A tryptophan from a target strand, with histidine, phenylalanine and methionine nearby, gave this site on the transcription elongation factor GreAB from Pseudomonadota its aromatic, greasy character. The designs were 74-residue minibinders. All structures were generated by a model, and every effect on binding was computed from them, not measured.

Target sequence: MSRAFTKESTDDLVAGELPERPVPVHPNYVTPRGLEQLQARAKALQGEHEKLLAQAEEDSAAKQKLREIERDQRYLKAQLERAESVDPAGQPRDEVHFGAAVTMRGEDGKAHRFAIVGDDEADVAAGRISWASPLAKAMMGARVGDSVKWHRPAGDAEVEIVEIAYPRKS

Starting binder: QTEEEAYKEFKEAFKNPKDLKELFDKMRKLFDSDEEFELFFALLLDELKEKYEDFDEEFAEKLAKSMEKYLKNR

This is the structural model for those sequences.
């Protein structure tokens, strides 16, 4: 298939270069809260999309924002269609699985706590990591007292599991 | 700082070693120790690799090695 046209105007150069949001090939496990958040975001984007459609014919900034929203809508639709809700309260409590809050200790002797969550719930600054991340994979199935090897781009690091907790049902 | 802002900052700063050092200096101030900074940085690289196609394993490895050198030499 040949590309007959790749550019409409100078204002569209930025929009035409937006990276597509890749959909992971691994399962889309989500917490019940994470599912609610995905659904709320999809609803919010639908509202933003409808509002901007009325503006886009005459406003290049609105056209660019609309393309961003449509990209995000495609991503969210795919993630919602493949979402598998996993309730952390039902997990085996003596092992690290999806939904665990894990306290680990690095070589500095300091404890660090991370919740293992779905891809779209991950936020490193908030202490949430994806179940598919290298650190989460390294800890998966481990018990308190185990040491695991975290494979990082700069080299392997050893971490010790100090505590495993799961939230209770509310 | 959003992950999109972090992505853009790393892509731009990597073009110039002085800019990269300044970015690492700025980020390092947010943490009590080199190890805490290193932990956060490793996790952030993994997240960015997941989200951005042109933030691939090779680029993440180059950034990680630059950070290692930064901590060793400052």
């Amino acid at each position: 298939m040949s590309r007959a046209f790749t550019k409409e105007s100078t204002d569209d150069l930025v929009a035409g270069e937006l990276p597509e949001r890749p959909v992971p090939v691994h399962p889309n496990y989500v917490t019940p809260r994470g599912l609610e958040q995905l659904q709320a975001r999809a609803k919010a984007l639908q509202g933003e999309h409808e509002k901007l459609l009325a503006q886009a014919e005459e406003d290049s900034a609105a056209k660019q924002k609309l393309r961003e929203i449509e990209r995000d809508q495609r991503y969210l639709k795919a993630q919602l269609e493949r979402a598998e809700s996993v309730d952390p309260a039902g997990q085996p409590r003596d092992e690290v699985h999806f939904g665990a809050a894990v306290t680990m200790r690095g070589e500095d002797g300091k404890a660090h706590r991370f919740a293992i969550v779905g891809d779209d719930e991950a936020d490193v600054a908030a202490g949430r990591i994806s179940w598919a991340s290298p650190l989460a994979k390294a800890m998966m199935g481990a018990r308190v007292g185990d040491s695991v090897k975290w494979h990082r781009p700069a080299g392997d690091a050893e971490v010790e599991i100090v505590e495993i907790a799961y939230p209770r049902k509310s | 700082q959003t992950e999109e802002e972090a992505y853009k900052e790393f892509k731009e700063a990597f073009k110039n070693p002085k800019d990269l050092k300044e970015l690492f200096d700025k980020m390092r101030k947010l943490f009590d120790s080199d190890e805490e900074f290193e932990l956060f940085f490793a996790l952030l690289l993994d997240e960015l690799k997941e989200k951005y196609e042109d933030f691939d394993e090779e680029f993440a490895e180059k950034l990680a090695k630059s950070m290692e050198k930064y901590l060793k030499n400052r």

The starting binder used mainly its third helix, with Leu39, Ala42 and Leu43 against the target's Trp150. Each mutant carried several binder substitutions and was compared with the reference, the best design up to that point.

## Mutant 1: positions 36, 43, 53 and 64

Glu36Tyr, Leu43Lys, Glu53Asn and Ala64Asn together ranked far lower than the starting design. The model could not place this mutant reliably. Leu43 had sat among the target's Phe114, Val124, Leu135 and Trp150, where burying a lysine's charge would probably be costly. Tyrosine also could not keep Glu36's salt bridge to target Lys110.

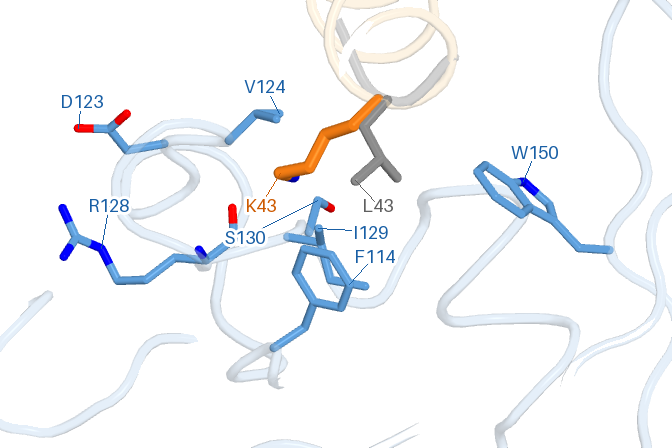
Leu43Lys laid onto the earlier design's pose near Phe114, Val124 and Trp150, with the old side chain gray, the new one orange and target residues blue. These views use one predicted model apiece and draw its polar contacts as dashes; a bond that most other predictions lack is treated as absent in the text.

## Mutant 2: positions 46 and 61

Predicted affinity was lower with Asp46Asn and Glu61Gln, and the pose was uncertain. Asp46, in helix 3, had rested on target Pro134, while Glu61, in helix 4, only grazed target Pro153. Both substitutions removed a negative charge with little change in shape. The closer contact made position 46 the likelier cause.

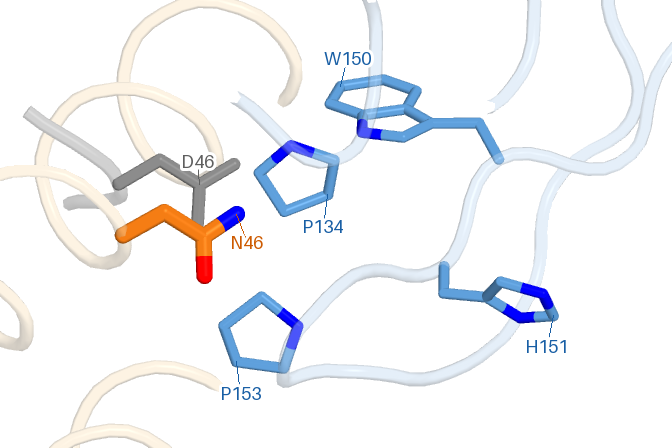
Asp46Asn near target Pro134, Trp150 and Pro153.

## Mutant 3: positions 36 and 64

Glu36Leu with Ala64Gln was much less likely to bind, by the model. No dependable complex emerged. Leucine gave up the salt bridge to target Lys110, and glutamine added bulk where Ala64, in helix 4, had lain against target Pro153 and Ala154. Both positions had also changed in mutant 1, so their effects remained entangled.

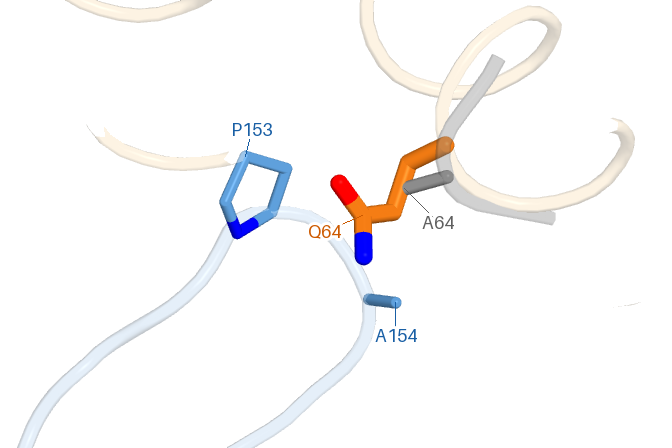
Ala64Gln beside target Pro153 and Ala154.

## Mutant 4: positions 47 and 51

The pair Glu47Asp and Lys51Asp was predicted to weaken binding. Glu47 had touched target Val124, and Lys51 had lain near the like-charged target Arg21. Reversing that charge looked favorable on paper, but both new side chains were short acids facing a region with target Asp119 and Asp123. Repulsion was possible, though the pose was too uncertain to tell.

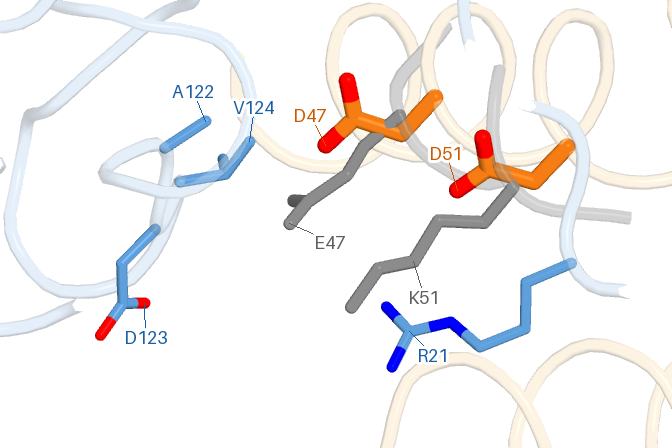
Glu47Asp and Lys51Asp with target Arg21, Ala122, Asp123 and Val124.

## Mutant 5: positions 3 and 40

Glu3Asp and Phe40Tyr ranked higher, and the mutant became the reference. Position 3, in helix 1, had no steady target contact before or after. Phe40 had lain on target Val124 and Ala125, whereas Tyr40 lay on Val124 and Phe114, keeping an aromatic ring on the hydrophobic patch while adding a hydroxyl. Binder Ala42 also reached target Arg152, and Glu47 gained a hydrogen bond to the backbone of target Asp123. The tyrosine seemed the likelier contributor.

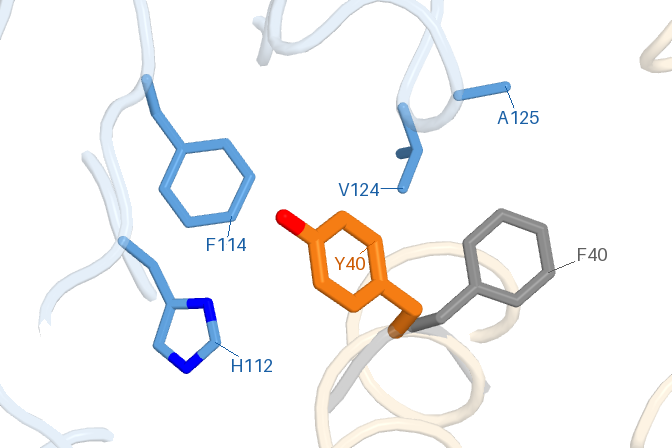
Phe40Tyr among target His112, Phe114, Val124 and Ala125.

## Mutant 6: positions 43, 60, 64 and 68

Combining Leu43Met, Ala60Trp, Ala64Val and Glu68Val was predicted to be very harmful. The binder had no well-defined placement. Methionine kept position 43 hydrophobic but was longer than the leucine it replaced. The other substitutions put bulky or branched groups on helix 4, which had lightly met target Pro153 and Ala154. Crowding in either place was plausible.

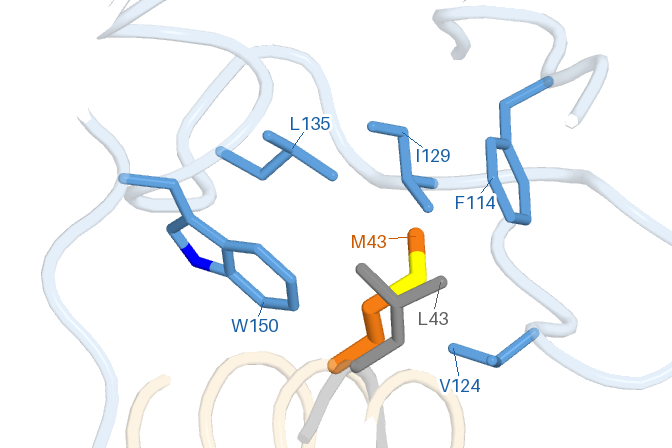
Leu43Met amid target Phe114, Val124, Leu135 and Trp150.

## Mutant 7: positions 35 and 51

Glu35Ala and Lys51Arg left predicted affinity about the same, and neither was kept. Alanine still touched target Asp108, as Glu35 had. Lys51 had only brushed the target, whereas Arg51 hydrogen-bonded to the backbones of target Asp119 and Ala122. Binder Tyr40 also gained a hydrogen bond to target His112. These bonds brought no net benefit, perhaps because exposed polar groups already bond well to water.

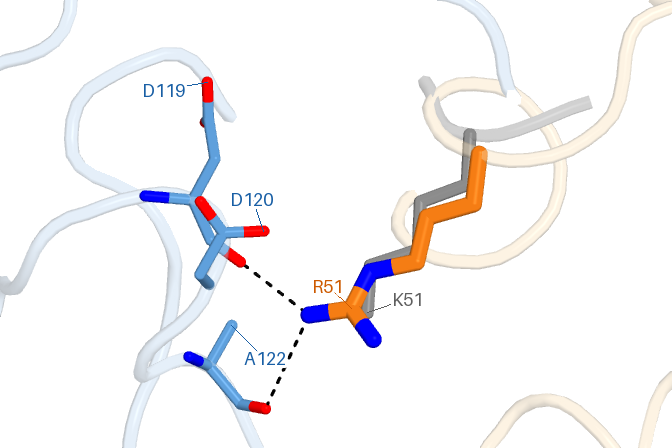
Lys51Arg near target Asp119, Asp120 and Ala122.

## Mutant 8: positions 38 and 50

Glu38Asp and Glu50Leu were predicted to strengthen binding greatly, and both were carried forward. Neither residue at position 38 held a steady contact. Glu50 had only skimmed target His26 and Ala132, but Leu50 settled onto Ala132 and Ser133. Covering these small residues with a nonpolar side chain, with no charge to strip of water, probably explained much of the gain. Binder Glu47 also moved its backbone hydrogen bond from target Asp123 to Ser130, and Tyr40 traded target Phe114 for Ala125.

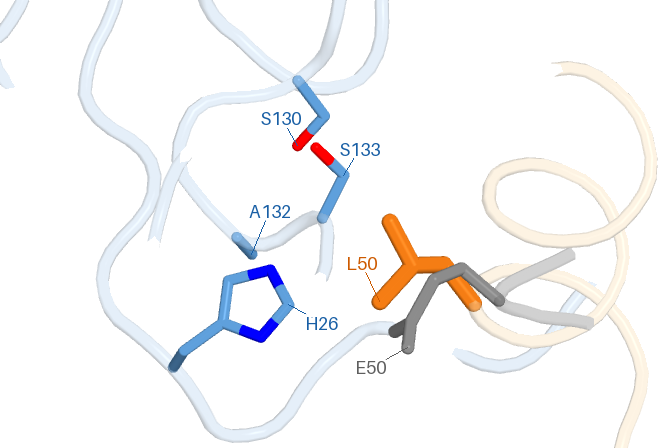
Glu50Leu with target His26, Ser130, Ala132 and Ser133.

## Mutant 9: positions 7 and 43

With Tyr7Val and Leu43Tyr, the design ranked far lower. The model found no convincing pose. The hydrophobic hollow around Leu43, lined by target Phe114, Val124, Leu135 and Trp150, may have been too tight for a tyrosine ring. Tyr7 had made no steady target contact, but shrinking it in helix 1 could have disturbed the binder's own fold.

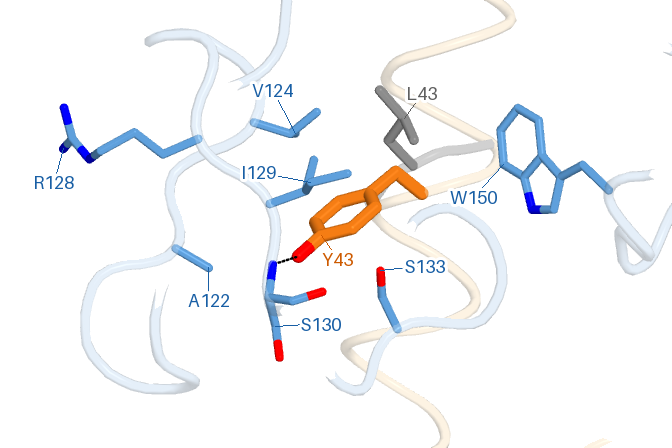
Leu43Tyr near target Val124, Ile129, Ser130 and Trp150.

## Mutant 10: positions 35 and 46

Predicted affinity was higher with Glu35Lys and Asp46Glu, which gave the next reference. Lys35 rested on target Asp108, a better charge match than the glutamate that had hardly reached it. Asp46 had touched target Pro134 and hydrogen-bonded to Trp150. Glu46 kept both interactions, lay against Trp150 and added a hydrogen bond to the backbone of target Leu135. The extra methylene apparently gave the carboxylate the reach it needed, though either substitution could have helped.

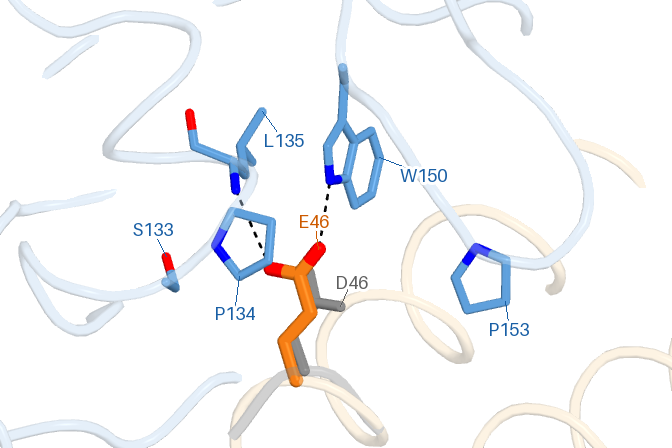
Asp46Glu with target Pro134, Leu135 and Trp150.

## Mutant 11: positions 42 and 53

Ala42Asn plus Glu53Pro was less likely to bind, by the model. Asn42 kept alanine's contact with target Trp150 and added Arg152, while Pro53, in the loop after helix 3, touched target Pro22 as glutamate had. Binder Tyr40 lost target Val124, and Glu47 switched backbone partners. A polar amide may have suited the tryptophan less well than a methyl group, but the contacts gave no clear explanation.

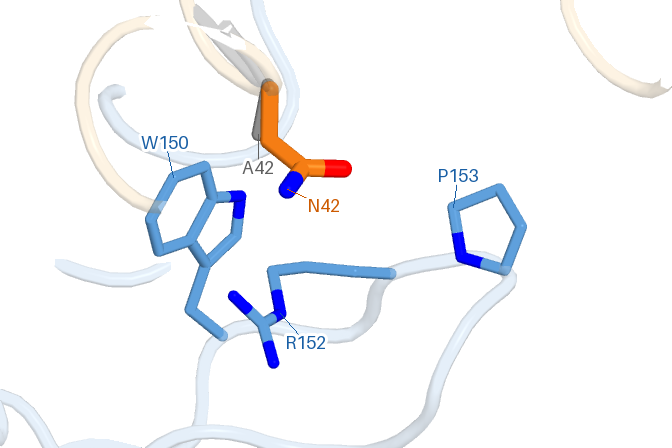
Ala42Asn beside target Trp150, Arg152 and Pro153.

## Mutant 12: positions 40, 44, 47 and 57

Tyr40Arg, Leu44Ile, Glu47Arg and Glu57Ser were together predicted to weaken binding severely. The complex could not be modelled with confidence. Tyr40 had covered target His112, Phe114 and Val124, and Glu47 had hydrogen-bonded to the backbones of target Asp123 and Val124. Arginine was probably a poor replacement for an aromatic ring or a hydrogen-bond acceptor, even with the acidic Asp123 nearby. Leu44 and Glu57 had made only glancing contacts.

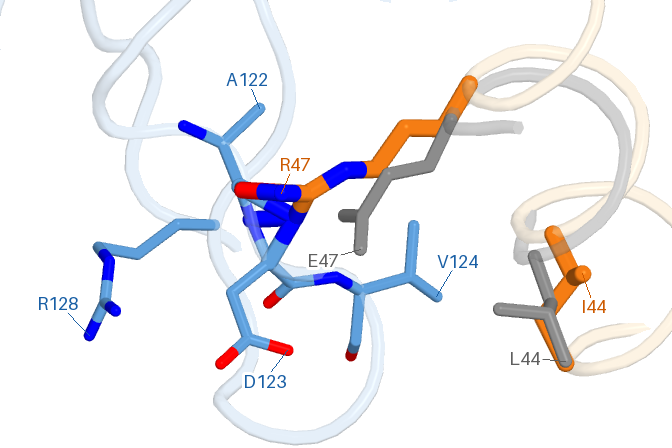
Glu47Arg and Leu44Ile near target Ala122, Asp123, Val124 and Arg128.

## Mutant 13: positions 35, 46, 47 and 53

The set Lys35Arg, Glu46Arg, Glu47Ile and Glu53Pro ranked far below the reference. Its placement was unresolved. Arg35 preserved the positive charge beside target Asp108, but neither Arg46 nor Ile47 had a side chain able to accept the hydrogen bonds the glutamates had made to Trp150 and the target backbone. Losing both neighboring acids at once was a likely cause.

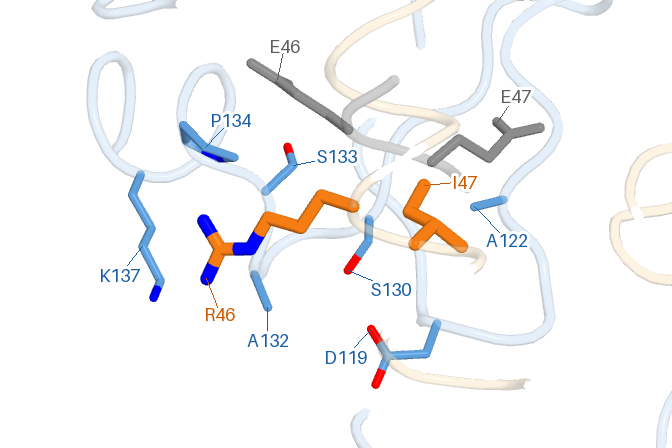
Glu46Arg and Glu47Ile near target Ser130, Ser133, Pro134 and Lys137.

## Mutant 14: positions 39 and 46

Leu39Phe with Glu46Met was predicted to be harmful. Phe39 retained leucine's contacts with target His112 and Trp150 and added Gly106. Met46 lay on target Pro134 and Pro153 but lost the hydrogen bonds to Leu135 and Trp150, and binder Tyr40 lost its bond to His112. As with asparagine and arginine, removing the acid at position 46 accompanied a lower rank, which suggested that the carboxylate mattered.

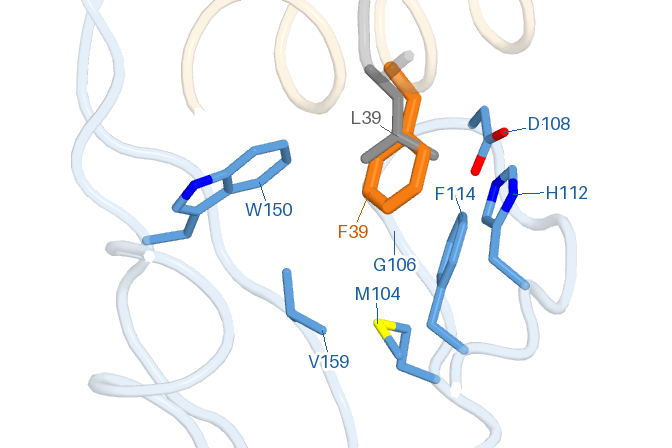
Leu39Phe among target Met104, Gly106, His112 and Trp150.

## Mutant 15: positions 36 and 43

Glu36His and Leu43Ile were predicted to be harmless, with no real gain, so the reference stood. Ile43, the same size as leucine, met the same target Phe114, Val124, Leu135 and Trp150. His36 kept a contact with target His112 and shed both the salt bridge to Lys110 and the like-charge approach to Asp108. That salt bridge therefore looked dispensable here, casting doubt on it as the explanation for mutants 1 and 3.

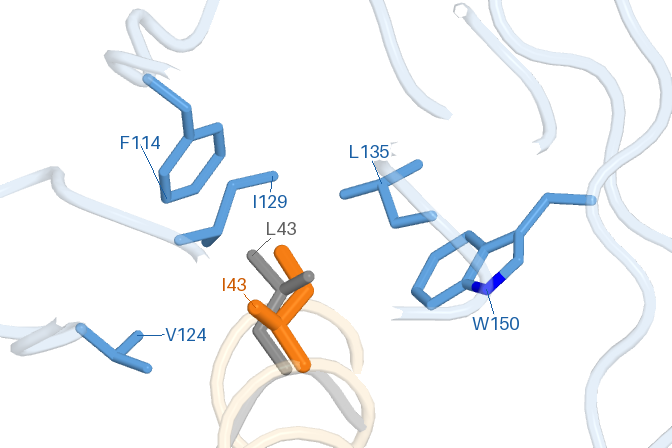
Leu43Ile amid target Phe114, Val124, Leu135 and Trp150.

## Mutant 16: positions 2, 39, 43 and 53

Thr2Ser, Leu39Phe, Leu43Ala and Glu53Pro ranked higher and formed the new reference. The pose shifted. Phe39 spread beyond target His112 and Trp150 to Met104, Gly106 and Val159, while Ala43 kept only Phe114 of leucine's partners. Ser2 grazed target Asp123, and Pro53 stayed on Pro22.

Shrinking position 43 may have let the helix reseat around the larger ring one turn away. However, Phe39 also had Glu46 alongside it, unlike in mutant 14, so no single cause was isolated. Binder Asp3 bonded to the backbone of target Val124, but it had done so in mutants 14 and 15 without a gain in rank.

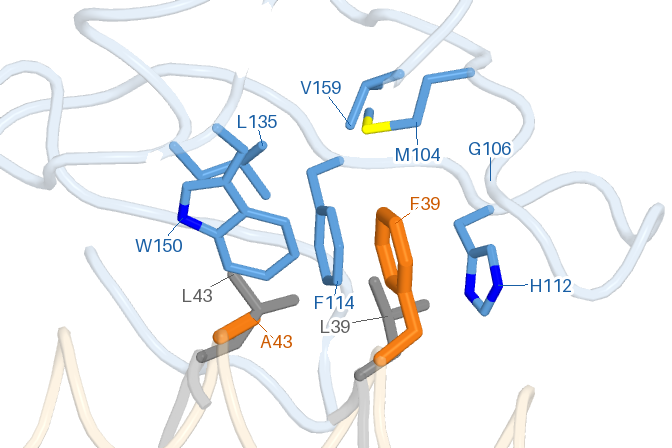
Leu39Phe and Leu43Ala with target Met104, His112, Phe114, Trp150 and Val159.

## Mutant 17: positions 38 and 47

Asp38Glu and Glu47Ser ranked about level with the reference and were not kept. Asp38 had by now formed a salt bridge with target Arg152, which Glu38 scarcely touched. Ser47 lost glutamate's hold on target Ile129 and the Ser130 backbone, only brushing Ala122 and Val124. Binder Ala42 gained a contact with Arg152. Neither lost polar interaction appeared essential in this pose.

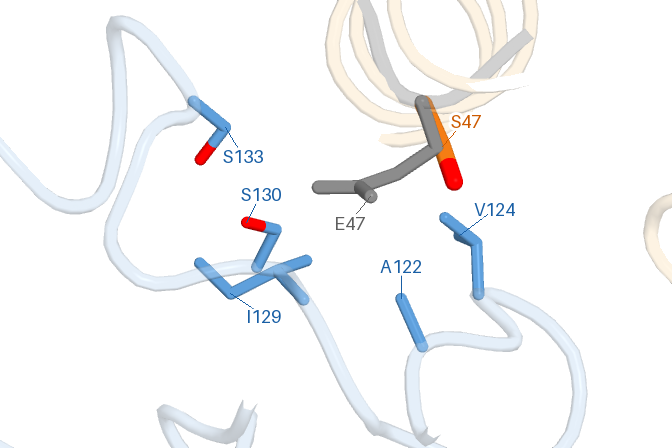
Glu47Ser near target Ala122, Val124, Ile129 and Ser130.

## What the target wanted

Mutant 16 was the best design overall. It carried the substitutions of mutants 5, 8, 10 and 16, ranked far above the start and had a confidently predicted interface.

Final binder: QSDEEAYKEFKEAFKNPKDLKELFDKMRKLFDSDKEFDFYFAALLEELKLKYPDFDEEFAEKLAKSMEKYLKNR

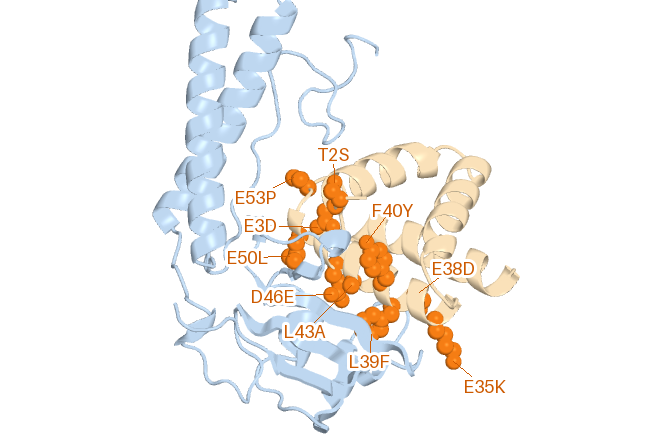
The whole final complex, with the target pale blue, the binder pale orange and side chains that differ from the start as orange spheres.

The predictions favored an interface carried by helix 3, with a hydrophobic middle. Binder Phe39 covered the target's strands around His112 and Trp150, paired with a small Ala43 over Phe114. Ala42 lay against Trp150, an aromatic Tyr40 on Val124 and Ala125, and a nonpolar Leu50 on Ala132 and Ser133. The best-supported polar feature was an acid at position 46, preferably glutamate, bonding to Trp150 and the Leu135 backbone. Edge positions 35, 36, 38 and 51 accepted some variation, and extra hydrogen bonds did not by themselves raise the rank.

The predictions disfavored designs with lysine, methionine or tyrosine at position 43, no acid at 46, arginine at 40, asparagine at 42 or anything larger than alanine at 64. At position 47, serine was tolerated, whereas aspartate, arginine and isoleucine appeared only in lower-ranking mutants. Each of these came with other substitutions, so the cautions applied most firmly to the combinations tested.